The target is an HPr family phosphocarrier protein from Labrys.

Target sequence: MLDMDRTLTGKALLTNTIGLHARPSVKLTQLAKRFQSTIRLALEESGPWIDAKSPVKVMRARAPKGSMLYFNVSGPDDEAALAAILALIEDKFGEE

Starting nanobody, numbered sequentially along the chain: EVQLQASGGGLVQPGGSLRLSCAASGIILSRYATSWYRQAPGKQREVVATIFRRGSTQYQDSVEGRFTISRDMAKNTVYLQMNSLKPEDTAVYFCNAINVRGDFSNYWGQGTQVTVSS

Here is the predicted structure of the unmutated complex.
Amino acid sequence: MLDMDRTLTGKALLTNTIGLHARPSVKLTQLAKRFQSTIRLALEESGPWIDAKSPVKVMRARAPKGSMLYFNVSGPDDEAALAAILALIEDKFGEE
Amino acid sequence: EVQLQASGGGLVQPGGSLRLSCAASGIILSRYATSWYRQAPGKQREVVATIFRRGSTQYQDSVEGRFTISRDMAKNTVYLQMNSLKPEDTAVYFCNAINVRGDFSNYWGQGTQVTVSS
């Protein structure tokens, strides 16, 4: 019961050459959709927060290489969701 | 068939050490991001440590400096060296592998019990 109130936070530096362009954004969204948790991302720790499961919203962030992405995750699989997203970003979206 | 087999748990006193092993078959672990999770009774499973496909590592704050994740590519095995164990480390420990370069396949092992008690 109490676990449902928590918001898990995390951050990751974008190091891939093209940053959060079309294909990385689609991969991020596809991965995020595999989890039940709500996943939100921002370019600043204070927000504004966007739905990481929306490819349109993620693409519109247009975050370049060197940007710090912040994540808020809430739900039953929050730890697995965050860990998976951080792993995708660490692997440069499997593109390099 | 993909299998992840976690082992190495046991009962230790506070301050003790254990080394957990996660041996994989059916996949090549170095192609995956591999994590150790733990779950205490009545609590959600939490990530403890991750070794990324490229070899870098990340730790939960409460274990950083005490736990070390590593892998042996020849044995297709990921390890968690746990030093300076505390009662709050008591949990069932699980290994997980996720394919971030491909189809996002996500595999879980059976757990191994770690109990830290006087």

All structures here were modeled, and the binding outcomes are predictions drawn from those models, not measurements.

The first candidate carried F104→Y in the nanobody's CDR3 and was expected to be a much weaker binder than the start. The phenylalanine had nestled among target residues K27, Q30, L31, R34 and L88, with a backbone hydrogen bond to R34. Tyrosine kept only the contacts with L31 and R34, suggesting that its added hydroxyl fitted poorly in this partly greasy patch. The starting sequence remained the working design.

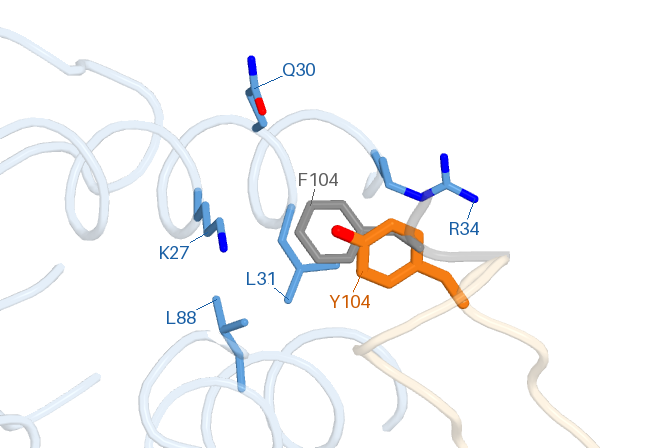
F104→Y beside target K27, Q30, L31, R34 and L88, with the old side chain in gray, the new one in orange and target residues in blue. In every panel, a dashed line is a polar contact in that particular model; the text counts only contacts that most of the models share.

With R54→N in CDR2, the expectation was a far weaker binder. The arginine had formed a salt bridge with target D91 and a hydrogen bond to the backbone of target E96. Asparagine is shorter and uncharged, so it probably could not replace those links, and the variant could not be placed reliably on the target.

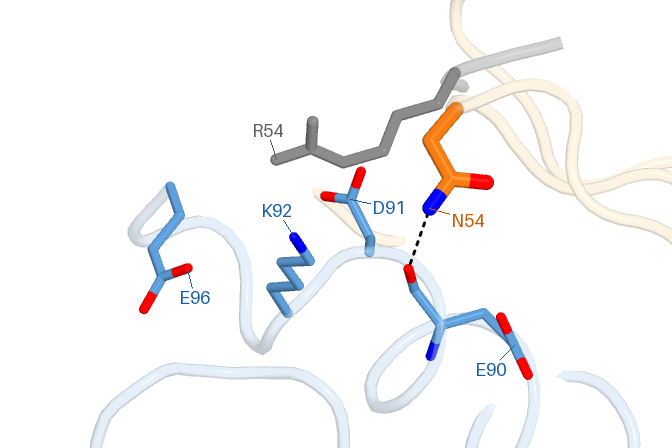
R54→N with target E90, D91, K92 and E96.

R101→E, in CDR3, was also expected to bind much more weakly. R101 had lain against target D91 and G94, forming a salt bridge with the first and a hydrogen bond to the backbone of the second. Glutamate only grazed them, plausibly because its negative charge was repelled by D91.

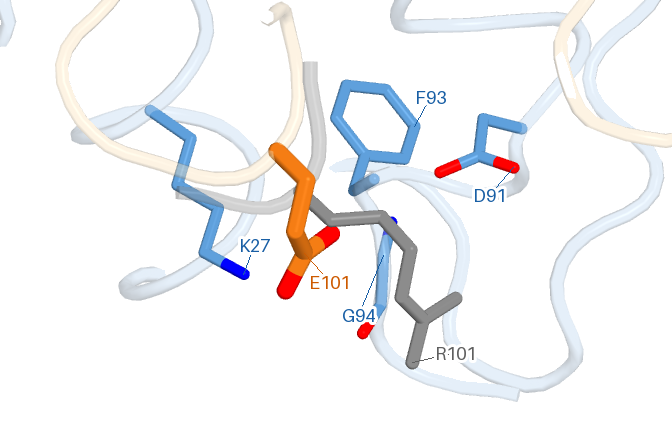
R101→E with target K27, D91, F93 and G94.

Next came A33→N in CDR1, predicted to make a far weaker binder. The alanine had just brushed target A87. No dependable complex emerged for the variant, though a larger, polar side chain may simply have been hard to accommodate beside that nonpolar spot.

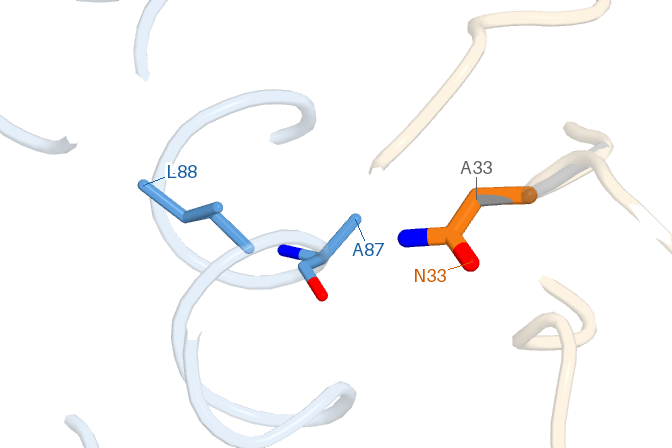
A33→N laid onto the earlier design's pose, with target A87 and L88.

One candidate paired I28→T in CDR1 with I98→M in CDR3, and it was expected to be a much weaker binder. Neither residue at position 28 touched the target consistently, and methionine kept the isoleucine's contact with target A84. The binder's V47 lost a backbone hydrogen bond to target E79, and its F104 lost touch with target Q30, but neither mutation could be singled out as the cause.

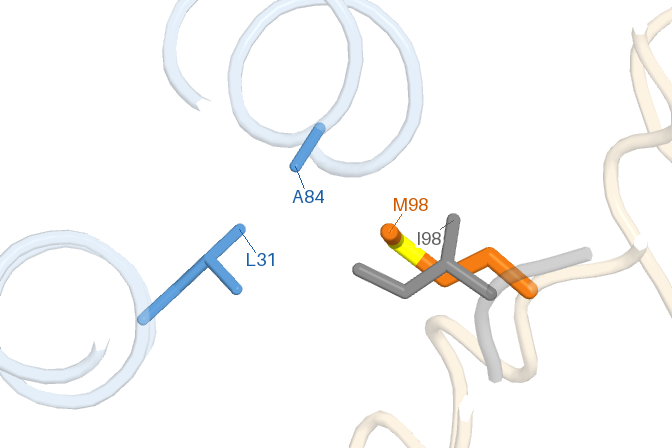
I98→M with target L31 and A84.

Enlarging a CDR2 ring with F52→W gave what was expected to be a far weaker binder. The phenylalanine had rested against A87 and E90 on a target helix. With tryptophan, the binding orientation became uncertain, perhaps because the double ring was too bulky for that space.

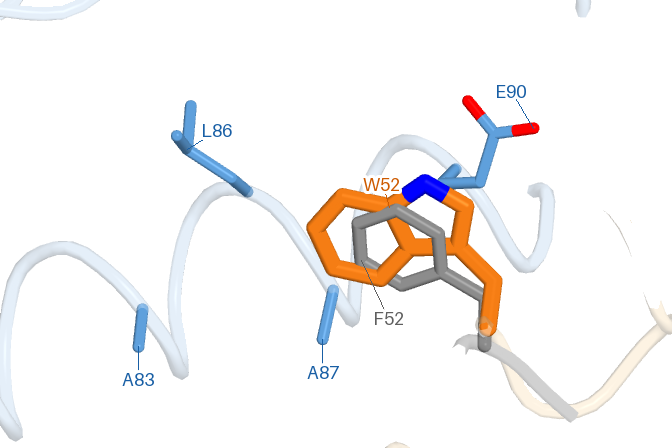
F52→W with target A83, L86, A87 and E90.

The CDR3 mutation N106→E was expected to yield a stronger binder, and it joined the working design. The asparagine had made only glancing contact with target F35, and glutamate lightly touched both F35 and A80. With no new salt bridge or hydrogen bond, the contacts did not explain the gain.

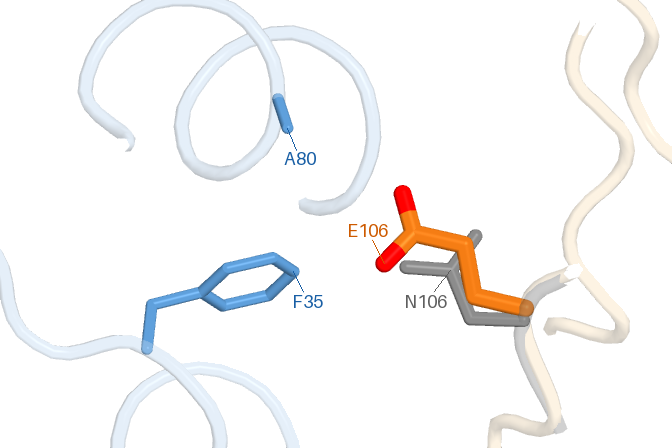
N106→E with target F35 and A80.

Tried alone on this background, I98→M was expected to bind about as well as the working design, and it was not kept. Methionine reached target A83 as well as A84, while other contacts came and went, including the lost hydrogen bond from the binder's R101 to target G94. This cast suspicion on I28→T in the earlier pair, although the two backgrounds differed at position 106.

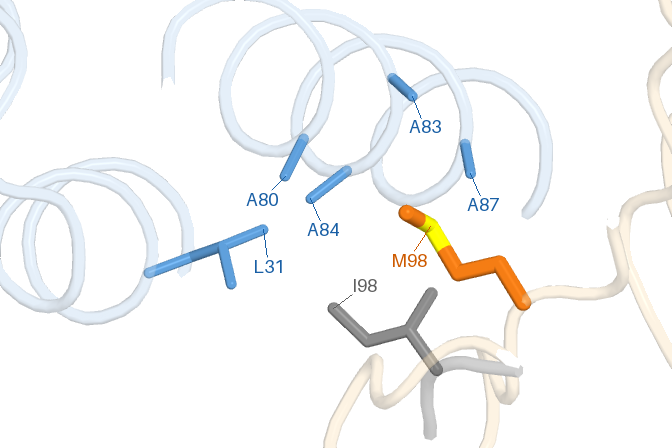
I98→M with target L31, A80, A83, A84 and A87.

Removing a CDR3 side chain with R101→G made for a much weaker predicted binder. Glycine had no lasting contact with the target, so the salt bridge to D91 and the hydrogen bond to G94 were both gone. The binder's R53 and V100 also stopped pressing against D91. Repulsion alone therefore seemed unlikely to account for the earlier glutamate result.

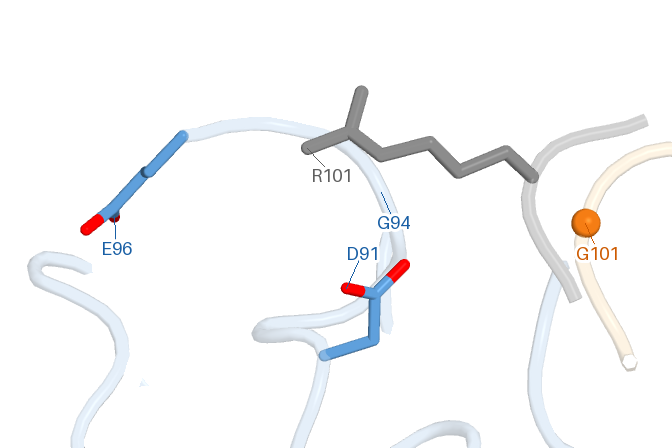
R101→G with target D91, G94 and E96.

R101→L was likewise expected to be a far weaker binder. Leucine still leaned against target D91 and G94, but it could form neither the salt bridge nor the hydrogen bond. Filling the space was evidently not enough, which pointed to the arginine's charged tip as the important part.

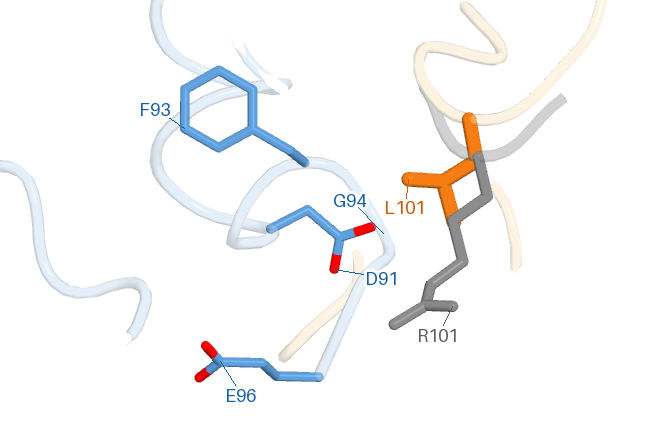
R101→L with target D91, F93, G94 and E96.

One position over, V100→F was predicted to produce a much weaker binder. Phenylalanine retained the valine's contacts with target A87, L88 and D91, and added a backbone hydrogen bond to target K27. However, the whole nanobody shifted, and framework residues Y37 and V47 lost their links to target E79, as did Q44 to target R6. The ring may have been too large to fit without moving its neighbors.

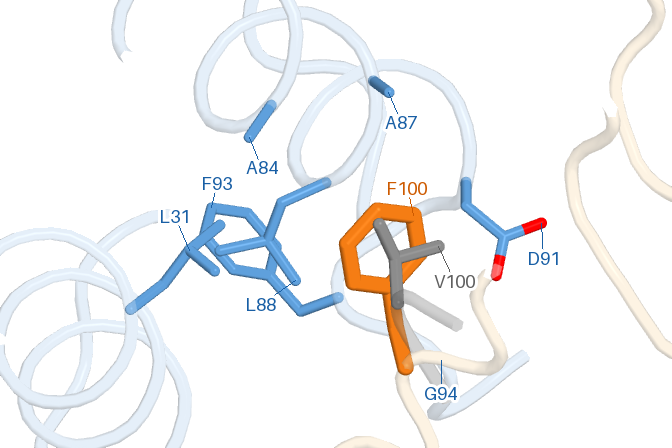
V100→F with target L31, A84, A87, L88, D91, F93 and G94.

For S56→N in CDR2, the expectation was an essentially unchanged binder, and serine stayed. Both side chains hydrogen bonded to target E90. Asparagine also lay more closely against that residue, to no apparent benefit.

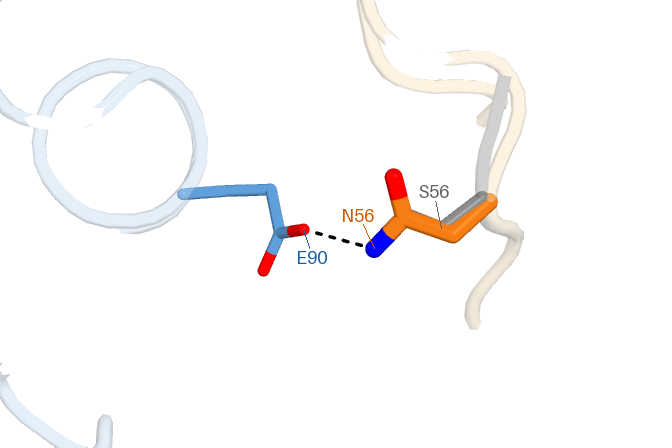
S56→N with target E90.

F52→Y in CDR2 and R101→Y in CDR3 together were expected to make a far weaker binder. Y52 kept the contacts with target A87 and E90, whereas Y101 touched target D91 without the salt bridge and lost target G94. Given the other substitutions at 101, losing the arginine could have been enough, so the effect of F52→Y remained unknown.

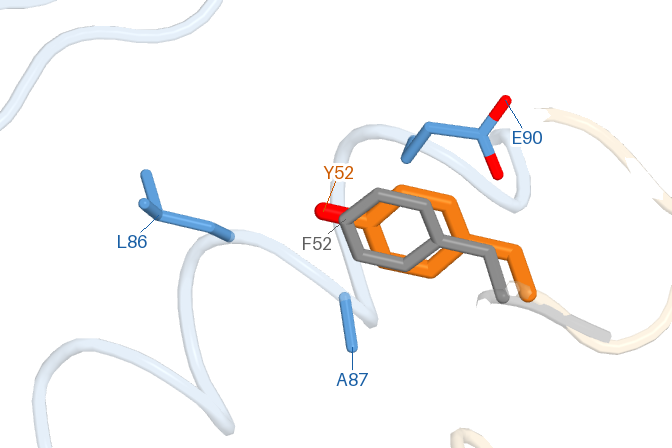
F52→Y with target L86, A87 and E90.

The candidate with R53→I in CDR2 was expected to be a stronger binder and became the working design. Isoleucine stayed against target D91 but gave up the arginine's salt bridge to it. The neighboring R54 gained contacts with target D91 and K92 and a hydrogen bond to the D91 backbone, while R101 lost its hold on target G94. Three arginines had shared one aspartate, and removing this one may have let R54 settle in more closely.

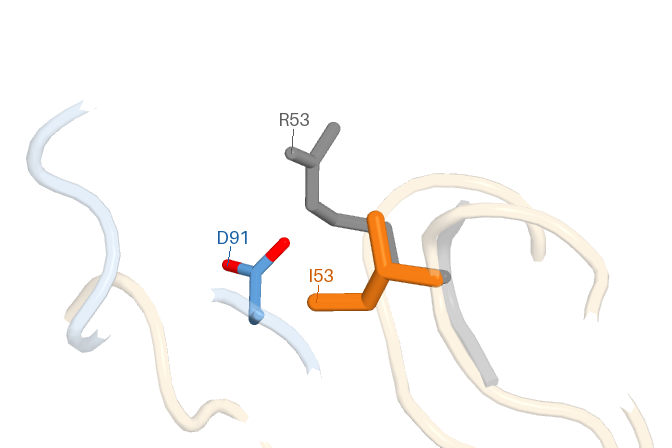
R53→I with target D91.

Combining I53→A in CDR2 with N99→T in CDR3 again gave a stronger predicted binder, and both mutations were carried forward. Alanine dropped the contact with target D91, and position 99 had no regular contact before or after. Elsewhere, the binder's R45 gained a salt bridge to target E79, Q58 hydrogen bonded to the backbone of target K11, and Q44 met target D3, while a few contacts with target E79, A80 and A84 were lost. The benefit may have come from this resettling, but it could not be assigned to either mutation.

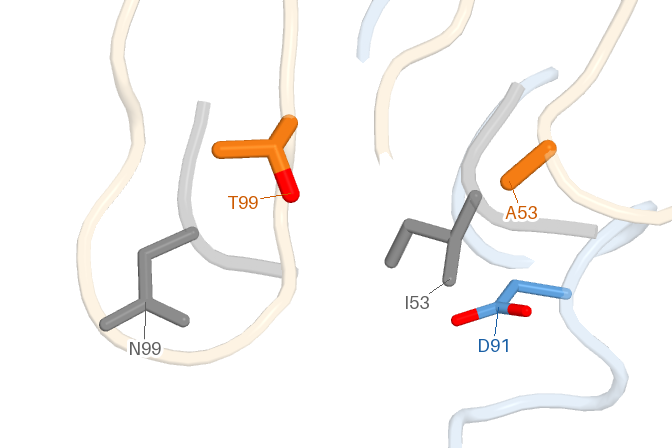
I53→A and N99→T with target D91.

A33→V, in CDR1, was expected to be a weaker binder and was set aside. Valine made firmer contact with target A87 than alanine had, but the binder's R54 lost its hydrogen bond to the backbone of target E96. Together with the asparagine result, this suggested little room at position 33.

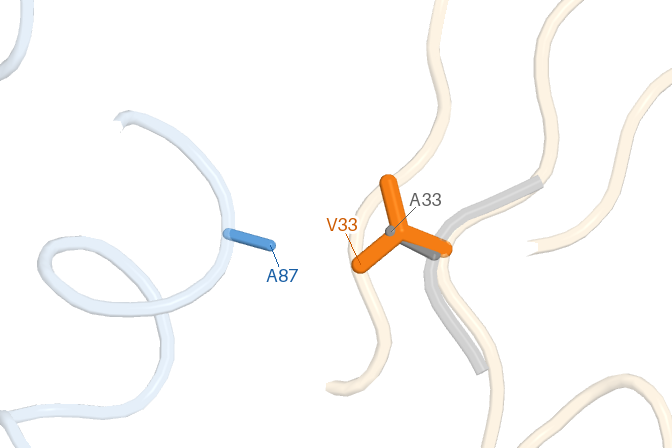
A33→V with target A87.

The best design overall carried R53→A, N99→T and N106→E. It was expected to be a much stronger binder than the start, and its interface was modeled with confidence.

Final sequence: EVQLQASGGGLVQPGGSLRLSCAASGIILSRYATSWYRQAPGKQREVVATIFARGSTQYQDSVEGRFTISRDMAKNTVYLQMNSLKPEDTAVYFCNAITVRGDFSEYWGQGTQVTVSS

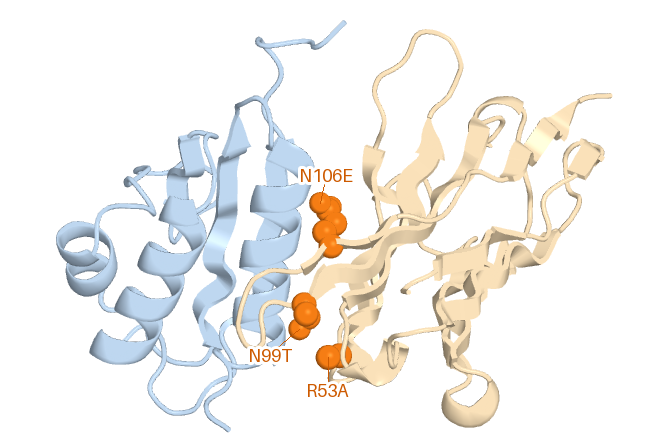
The whole final complex, with the target in pale blue, the binder in pale orange and the side chains that differ from the start as orange spheres.

The predictions favored a binder that covered the target's helical face with nonpolar side chains of the right size. In the final model, the binder's F52 lay against target L86, A87 and E90, I98 against A83 and A87, and V100 against L31, A84, A87 and L88. Its F104 had moved over to target F35, A80 and A84. Methionine was tolerated at 98, but added bulk was disfavored at 33, 52 and 100, as was a hydroxyl on the ring at 104.

Around that patch, the predictions favored arginines at binder positions 54 and 101, both paired with target D91, and every candidate that replaced either was expected to bind far more weakly. A third arginine at 53 was better removed. Serine or asparagine at 56 could hydrogen bond to target E90, and glutamate was preferred to asparagine at 106 for reasons that stayed unclear. Salt bridges from the binder's R45 to target E79 and from its D103 to target R34 completed the rim, though neither position was varied.